Antibody Replacements Against UPF0122 Protein MYPE4850

The target is UPF0122 protein MYPE4850 from Malacoplasma penetrans: MKELDLSQISLLIDFYGNLLTDKQLQNLIDYYFNDLSLSEIAANNNVSRTAIHDSIKKSKNELEQFENKLKFIYRFNLRKEIYKQIKDNNLLDQLLETEVEQLWKTK

The starting antibody Fv, numbered sequentially along each chain, is: VH: QVQLVQSGAEVKKPGASVKVSCKASGYTSVFDYFHWVRQAPGQGLEWMGRIYVMLDYTKYAPRLQDRVTMTRDTSTSTVYMELSSLRSEDTAVYYCARLHRYRHDYWGQGTTVTVSS VL: DVVMTQSPLSLPVTLGQPASISCKSSQSLVNFLGYTKLNWFQQRPGQSPRRLIYWASNRASGVPDRFSGSGSGTDFTLKISRVEAEDVGVYYCMQSVQTPYTFGQGTRLEIK

Structure prediction before any mutation:
């Protein structure tokens, strides 16, 4: 389960985490970044260990499917290499603002 | 839980340098800048600069740019702030912060630097 | 540099009553995307700062709804609808529209 590169799952969450339910996302964060076991997460949520395992697996597959179809991470990595060549810091600041701007926060 | 853990307190003489570390643990985002902010005793907050770790891209407050250097070590998830030619007015608590526009901000516990003769 | 001016600098408040803090900037805080880059921070005694408000009026995650921000352009307000004991501390506005980022002088909120 944890053999996926932590940098890979972090990128998937950065680009696509807001497409998951809050519970799906919290379970991923608890497992991969808060060092909780499947059993600990299950206890905290009053569900079986198998249910948490299946939730994490499903959520990870959904994130991977989003990237397979949308390529936001792939395209970001291409742009990142171009950004390294930009010498105009004002232009670079504006471009980075468009990459990191939060568009999904409010309802 | 994400934490930023800073190196311990330092006592320095005028003219010396100090290097403060800030180690990130837990979930981090590629969209975050790491900032350094200091606070002299009884005073307000002063922004010192920022580093975008993914590109090793820094910006410093102009008042400090000749004396401050911010660096990163991606293998240890650590950022550093080095301030040279220390003066008594550099006595302060130095904070690192990872600011995220989408999620929680995180702040280090602060590092007290005392500059005295 | 963008100058941020807070008032009042000291704010004694009775528990359960509202509090209001003003922040004025020497220039517009609206960036090229149309976002107003005004932040409010709280620093409780002996603690690191914590962001309460970003984009002038958006509460950060985990911030109680008794905190609200308003304003546009150069004139901004932080309000606490009902002050609680845990709200004691110093409040700072900060602009992040251009470097160097700059803070107001701070407003010390105390229970009288």
């Amino acid at each position: 389960m944890k053999e996926l590169d932590l940098s890979q799952i972090s990128l998937l969450i950065d680009f696509y985490g807001n497409l998951l339910t809050d519970k799906q996302l919290q379970n991923l964060i608890d497992y991969y970044f808060n060092d909780l076991s499947l059993s600990e997460i299950a206890a905290n949520n009053n569900v079986s260990r198998t249910a948490i395992h299946d939730s994490i697996k499903k959520s990870k597959n959904e994130l991977e499917q989003f990237e397979n179809k949308l390529k936001f991470i792939y395209r970001f990595n291409l742009r990142k290499e171009i950004y390294k060549q930009i010498k105009d810091n004002n232009l670079l600041d504006q471009l980075l603002e468009t990459e990191v701007e939060q568009l999904w926060k409010t309802k | 839980q994400v934490q930023l853990v800073q190196s311990g307190a330092e006592v320095k003489k005028p003219g010396a340098s100090v290097k403060v570390s800030c180690k990130a643990s837990g979930y981090t985002s590629v969209f975050d800048y790491f900032h350094w902010v200091r606070q002299a005793p009884g005073q307000g907050l002063e922004w010192m600069g920022r580093i975008y770790v993914m590109l090793d891209y820094t910006k410093y407050a102009p008042r400090l740019q000749d004396r401050v250097t911010m660096t990163r070590d991606t293998s240890t998830s650590t950022v550093y702030m080095e301030l040279s030619s220390l003066r008594s007015e550099d006595t302060a608590v130095y904070y690192c912060a990872r600011l995220h526009r989408y999620r929680h901000d995180y702040w280090g516990q602060g590092t007290t630097v005392t500059v005295s003769s | 540099d963008v100058v941020m001016t807070q008032s009042p600098l000291s704010l004694p408040v009775t528990l359960g009553q509202p509090a209001s803090i003003s922040c004025k900037s020497s220039q517009s805080l609206v960036n090229f995307l149309g976002y107003t880059k005004l932040n409010w921070f709280q620093q409780r005694p002996g603690q690191s700062p914590r962001r309460l408000i970003y984009w002038a009026s958006n509460r950060a995650s985990g911030v109680p709804d008794r905190f609200s921000g308003s304003g546009s352009g150069t004139d901004f307000t932080l309000k606490i609808s009902r002050v609680e004991a845990e709200d004691v501390g110093v409040y700072y506005c900060m602009q992040s529209v251009q470097t160097p980022y700059t803070f107001g002088q701070g407003t010390r909120l105390e229970i009288k």

All structures and outcomes here come from computational predictions of the binding interface, not from measurements.

Round 1. With heavy-chain Y57L and light-chain N31K/F32L/W55M installed, the antibody is predicted to be a far inferior binder. In the parent sequence, heavy-chain Tyr57 hydrogen-bonds to target Asn89 and Asp93, light-chain Asn31 bonds to target Glu97, and light-chain Phe32 and Trp55 lie along the target helix from Gln94 to Glu101. The variant cannot be placed reliably, so its contacts are unknown, though losing three aromatic side chains plausibly removes much of the packing.

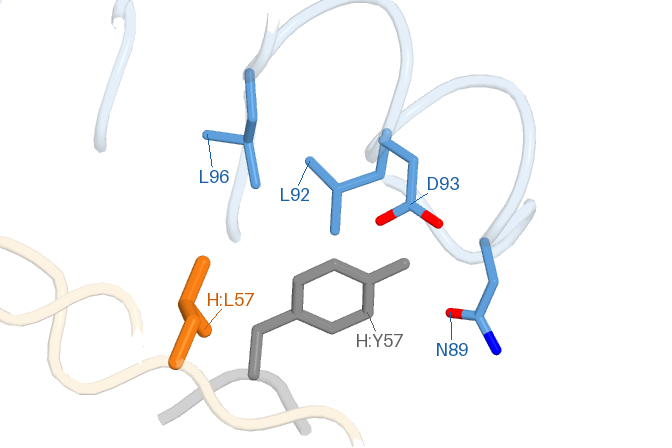
Heavy-chain Y57L beside target Asn89, Leu92, Asp93 and Leu96, with the old side chain gray, the new one orange and target residues blue. Each close-up shows one of several predicted models, with close polar atoms joined by dashes; only those that persist from model to model count as bonds in the text.

Round 2. According to the prediction, the heavy-chain R103I variant binds about as well as the parent sequence. This CDR-H3 position trades packing against target Leu25 for packing against Trp104, apparently an even exchange. The replacement is not kept.

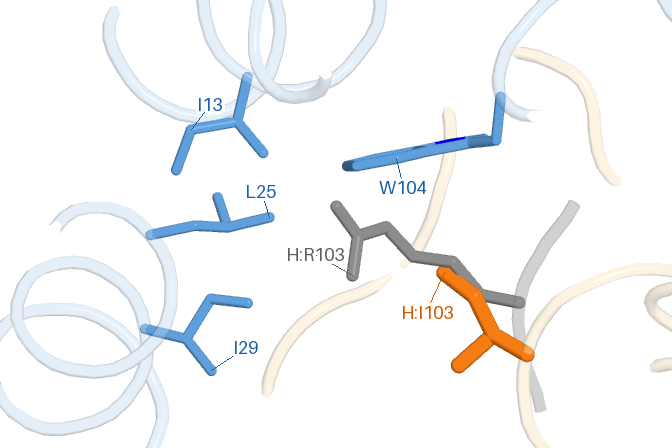
Heavy-chain R103I with target Leu25 and Trp104.

Round 3. Here's my read on heavy-chain S29Y with light-chain F32H: a predicted loss in affinity. Heavy-chain Tyr29 bonds to the backbone of target Asp14, where serine bonded to the side chain. Light-chain His32 gains a bond to the target Gln94 backbone but leaves Thr98, and heavy-chain Phe31 loses some packing too. The new bonds may not repay the lost contacts, and the parent sequence stays.

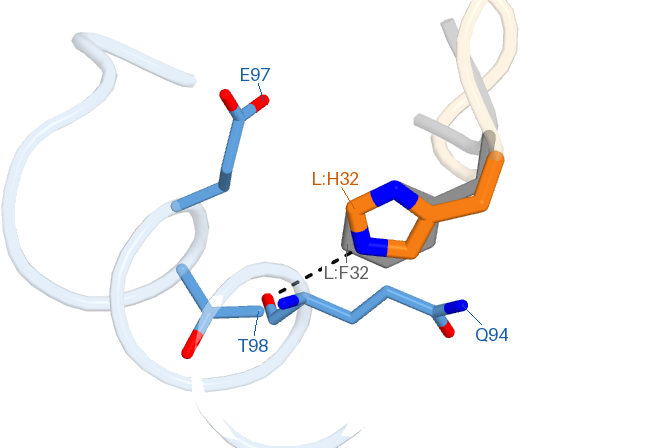
Light-chain F32H with target Gln94, Glu97 and Thr98.

Round 4. Of the two, the parent sequence and the light-chain L33K/Y54E variant, neither is predicted to bind better. Lys33 in CDR-L1 gives up target Thr98 and forms a salt bridge with target Glu101. Framework Glu54 pairs with target Lys105, where tyrosine packed, but also approaches that same Glu101. Repulsion may cancel the new attractions, and neither replacement is kept.

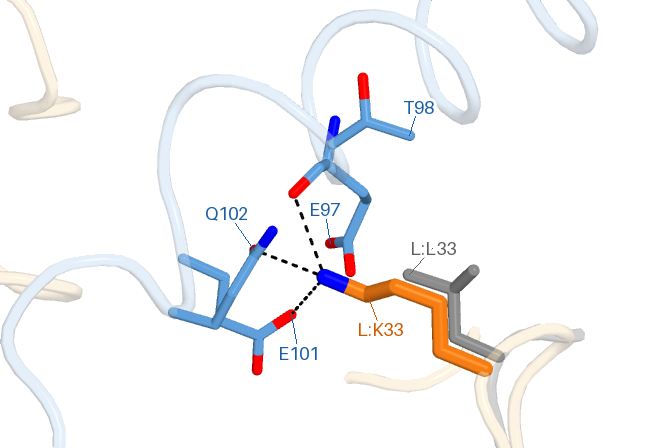
Light-chain L33K with target Glu97, Thr98, Glu101 and Gln102.

Round 5. With heavy-chain R101G/Y102P installed, the antibody is expected to be a superior binder. The old CDR-H3 side chains rest on target Val100 and Gln102, whereas glycine and proline make no lasting contact, so contacts do not explain the gain. Glycine permits unusual backbone angles and proline restricts them, which might together suit the loop's shape. Both are carried forward.

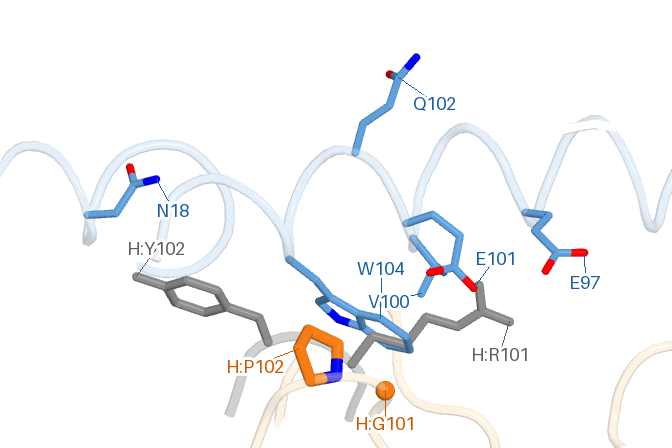
Heavy-chain R101G/Y102P with target Val100, Glu101 and Gln102.

Round 6. According to the prediction, the heavy-chain T28I/Y52F/M54E/H100I variant binds slightly better than the parent sequence. Glu54 in CDR-H2 keeps methionine's packing against target Lys80 and adds a salt bridge. Heavy-chain Phe52 still meets target Leu96, heavy-chain Ile28 only grazes target Ser10, and heavy-chain Ile100 loses histidine's contact with target Trp104. The charge pair is a plausible contributor, though it is not tested alone. All four are kept.

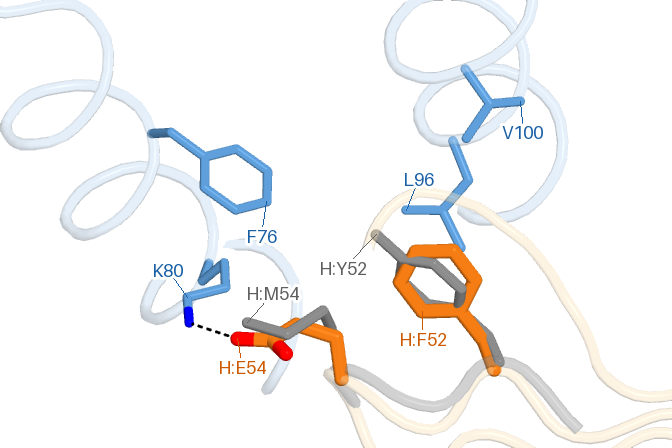
Heavy-chain M54E/Y52F with target Phe76, Lys80, Leu96 and Val100.

Round 7. My read on heavy-chain L99E is a slight gain in predicted affinity. Neither side chain at this CDR-H3 position touches the target consistently. Elsewhere, light-chain Trp55 gains packing on target Glu101 while contacts with target Ile29 and Trp104 lapse, leaving no clear explanation. The glutamate joins the parent sequence.

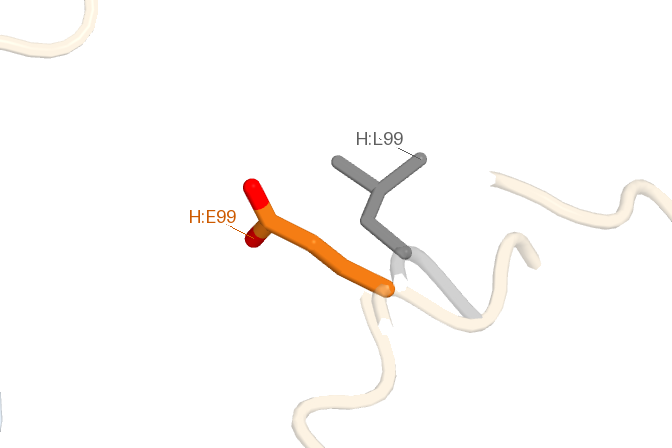
Heavy-chain L99E, with no target residue near enough to draw.

Round 8. Between the parent sequence and the light-chain Y35D/K37Y variant, the prediction favors neither. In CDR-L1, Asp35 exchanges packing on target Glu101 for a salt bridge with target Lys105. Light-chain Tyr37 offers a hydrogen bond to target Glu101 in place of lysine's salt bridges to Glu97 and Glu101. These trades seem to balance, and the parent sequence stays.

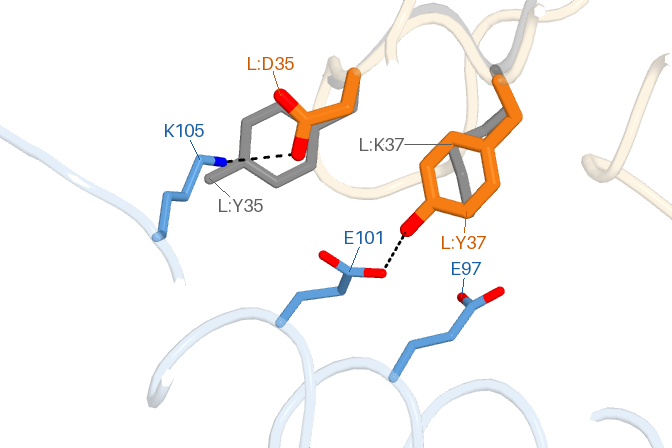
Light-chain Y35D/K37Y with target Glu97, Glu101 and Lys105.

Round 9. With heavy-chain Y57H/G101I installed, the antibody is modelled as an inferior binder. His57 in CDR-H2 still lies against target Asn89, Leu92 and Leu96, but lacks tyrosine's hydrogen bonds to Asn89 and Asp93. Heavy-chain Ile101 packs against target Trp104, which glycine only brushed, and light-chain Lys37 loses its bridge to target Glu97. The missing polar contacts may outweigh the added packing. Both replacements are dropped.

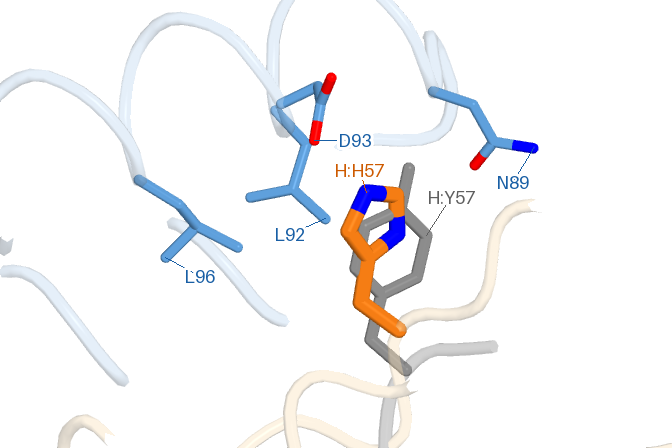
Heavy-chain Y57H with target Asn89, Leu92, Asp93 and Leu96.

Round 10. According to the prediction, the heavy-chain Y57H/I100M variant binds much like the parent sequence. This time the histidine does bond to target Asp93, while methionine loses the contact that isoleucine now makes with target Trp104. Histidine can evidently be tolerated, so the previous loss may reflect heavy-chain G101I or the missing bond to target Asp93. The parent sequence stays.

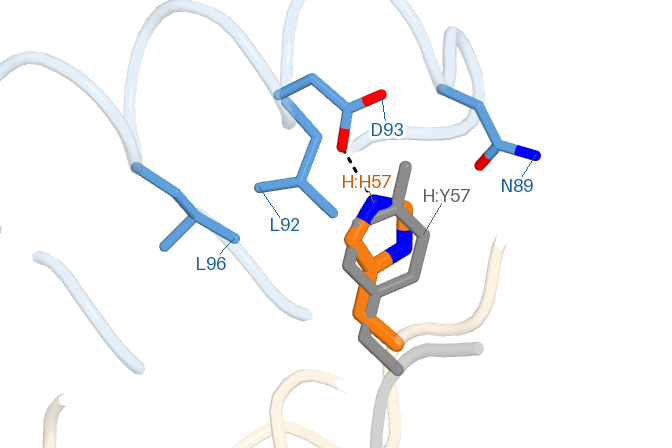
Heavy-chain Y57H beside target Asn89, Leu92, Asp93 and Leu96.

Round 11. Here's my read on heavy-chain R103Y with light-chain Y35H: a predicted gain in affinity. Where arginine only skims target Trp104 and Thr106, the new CDR-H3 tyrosine bonds to the target Glu101 backbone and packs against Leu103 and Lys105. Light-chain His35 keeps its packing on target Glu101 and adds a hydrogen bond. Rings that can both pack and donate a bond seem to suit this partly polar surface. Both are carried forward, with the credit undivided.

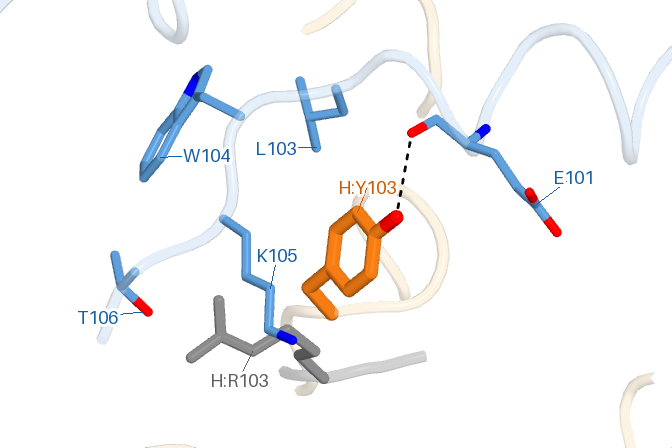
Heavy-chain R103Y with target Glu101, Leu103, Trp104 and Lys105.

Round 12. Of the parent sequence and the variant carrying heavy-chain F52I and light-chain F32V, the better predicted binder is the parent sequence, by far. Isoleucine loses the ring's contact with target Leu96, and valine retains only target Gln94, giving up Glu97 and Thr98. The antibody also shifts, and heavy-chain Tyr27 leaves target Ser10 and Ile13. Short, branched side chains probably cannot cover the helix as the rings do. Neither is kept.

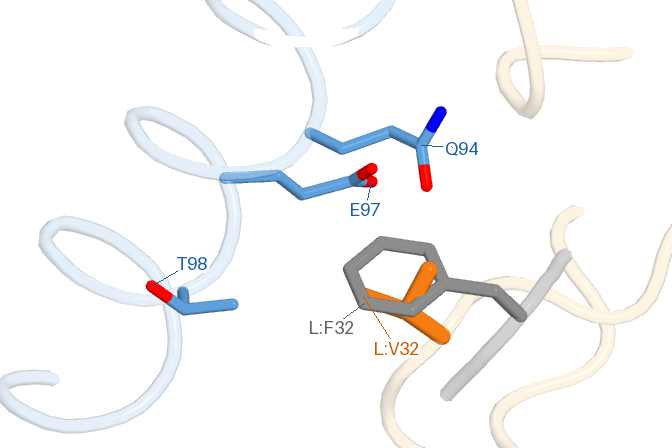
Light-chain F32V with target Gln94, Glu97 and Thr98.

Round 13. With heavy-chain I100Q/Y103R installed, the antibody is expected to be an inferior binder. Glutamine hardly reaches target Leu103, against which isoleucine now packs, and arginine forfeits tyrosine's hold on target Glu101, Leu103 and Lys105. Both replacements uncover the same hydrophobic leucine, a likely cost, and both are discarded.

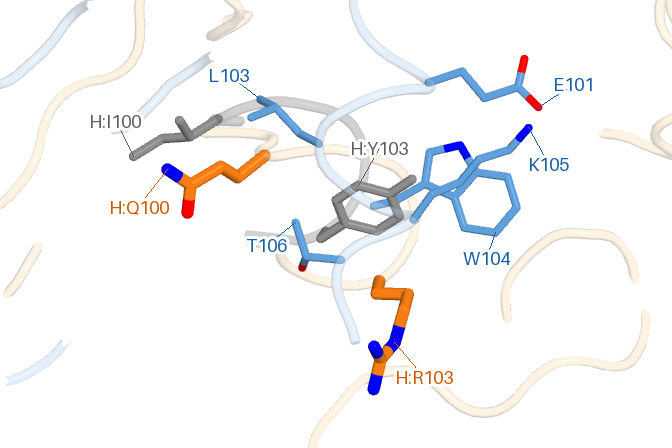
Heavy-chain I100Q/Y103R with target Glu101, Leu103 and Lys105.

Round 14. According to the prediction, the heavy-chain Y103P/H104K variant binds worse than the parent sequence. Proline loses all of tyrosine's contacts. Lysine loses histidine's bond to the target Trp104 backbone and its packing on Trp104 and Lys105. CDR-H3 appears to release the target's C-terminal tail, and the parent sequence stays.

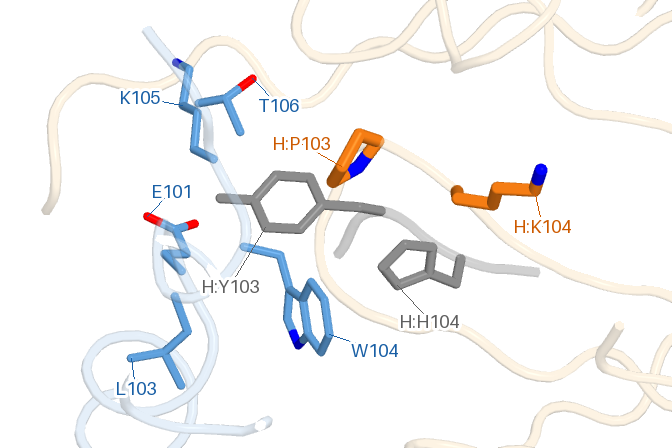
Heavy-chain Y103P/H104K with target Glu101, Leu103, Trp104 and Lys105.

Round 15. My read on heavy-chain F52Y/I100R/G101R/P102Y is no real difference in predicted affinity. Heavy-chain Tyr52 keeps target Leu96 and adds Val100, while heavy-chain Arg100 loses target Leu103. Heavy-chain Arg101 bonds to the target backbone at Glu99 and Val100. Heavy-chain Tyr102 meets target Gln102 and Thr106, whereas proline by now rests on Val100 and Glu101. The antibody shifts and sheds contacts with target Ile13 and Asn34, perhaps offsetting the gains. None is kept.

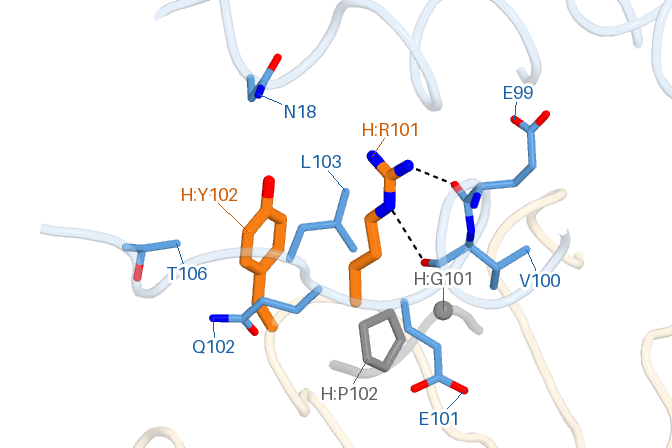
Heavy-chain G101R/P102Y with target Glu99, Val100, Glu101 and Gln102.

Round 16. Of the parent sequence and the heavy-chain I28T/H104K variant, the better predicted binder is probably the parent sequence. Threonine in CDR-H1 preserves isoleucine's backbone bond to target Ser10, but lysine again loses histidine's contacts with target Trp104 and Lys105. That makes H104K the likelier culprit, although it is not tested alone. The parent sequence stays.

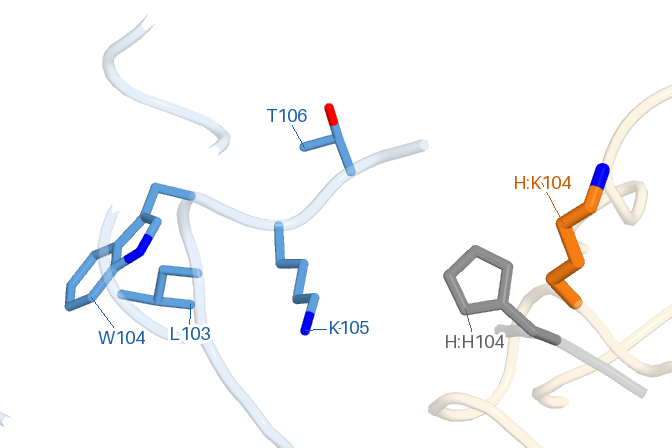
Heavy-chain H104K with target Trp104 and Lys105.

Round 17. With heavy-chain I100Y and light-chain H35Y installed, the antibody is predicted to be an equivalent binder. Heavy-chain Tyr100 keeps target Leu103 and adds bonds to Asp14 and Trp104, while light-chain Tyr35 engages target Glu101 just as histidine does. However, the CDR-H1 backbone loses bonds to target Ser10 and Asp14, so new contacts may merely displace old ones. Neither replacement is kept.

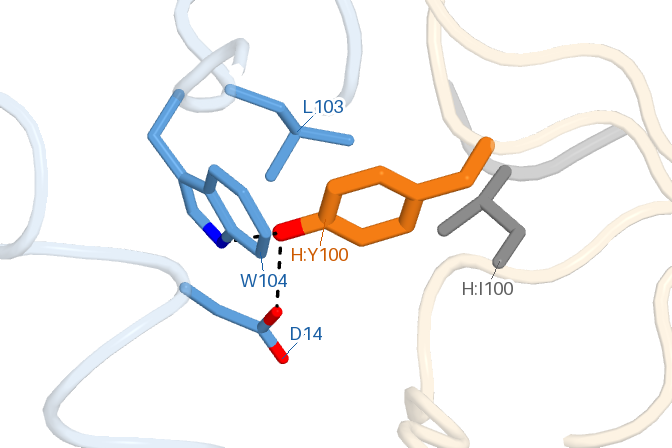
Heavy-chain I100Y with target Asp14, Leu103 and Trp104.

Round 18. According to the prediction, the heavy-chain V30R/E54D variant binds worse than the parent sequence. Aspartate preserves glutamate's salt bridge to target Lys80. Arginine enters valine's hydrophobic site among target Leu11, Phe15 and Phe76, loses Phe15, and brings a positive charge close to Lys80. That mismatch is the likelier cause, and both replacements are dropped.

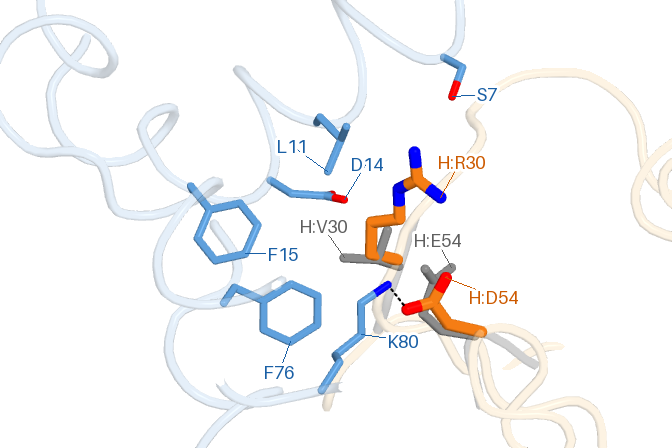
Heavy-chain V30R/E54D with target Leu11, Phe15, Phe76 and Lys80.

The best design overall comes from round 11 and carries heavy-chain T28I/Y52F/M54E/L99E/H100I/R101G/Y102P/R103Y with light-chain Y35H. Its interface is confidently modelled, and it is predicted to bind far better than the starting antibody.

Its sequence is: VH: QVQLVQSGAEVKKPGASVKVSCKASGYISVFDYFHWVRQAPGQGLEWMGRIFVELDYTKYAPRLQDRVTMTRDTSTSTVYMELSSLRSEDTAVYYCAREIGPYHDYWGQGTTVTVSS VL: DVVMTQSPLSLPVTLGQPASISCKSSQSLVNFLGHTKLNWFQQRPGQSPRRLIYWASNRASGVPDRFSGSGSGTDFTLKISRVEAEDVGVYYCMQSVQTPYTFGQGTRLEIK

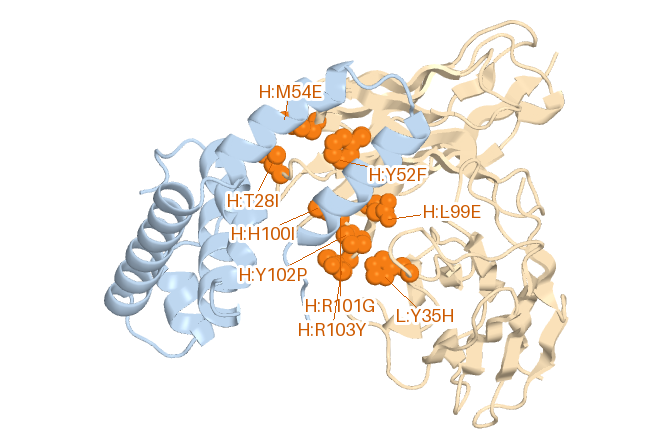
The whole final complex, with the target pale blue, the antibody pale orange and side chains that differ from the start as orange spheres.

Along the target helix from Asn89 to Gln102, the predictions favor aromatic rings flanked by partners for its acidic residues. Heavy-chain positions 52 and 57 and light-chain Phe32 supply the rings, with a hydrogen-bonding ring preferred at heavy-chain 57. Heavy-chain Arg50 and Lys59 pair with target Asp93, light-chain Asn31 and Lys37 meet target Glu97, and histidine or tyrosine at light-chain 35 serves target Glu101.

At the target's tail, the predictions favor heavy-chain Tyr103 and His104, which both pack and bond to the target backbone. Glycine and proline suit heavy-chain 101 and 102, while heavy-chain 100 tolerates varied side chains. Elsewhere, heavy-chain Tyr27 and Ser29 bond to target Asp14, nonpolar heavy-chain Val30 and Phe31 cover target Phe15 and Phe76, and an acid at heavy-chain 54 complements target Lys80.

The predictions disfavor swapping the interface rings for smaller aliphatic side chains, placing a positive charge near target Lys80, and putting flexible cations at heavy-chain 103 or 104, though these lessons rest mostly on replacements made together.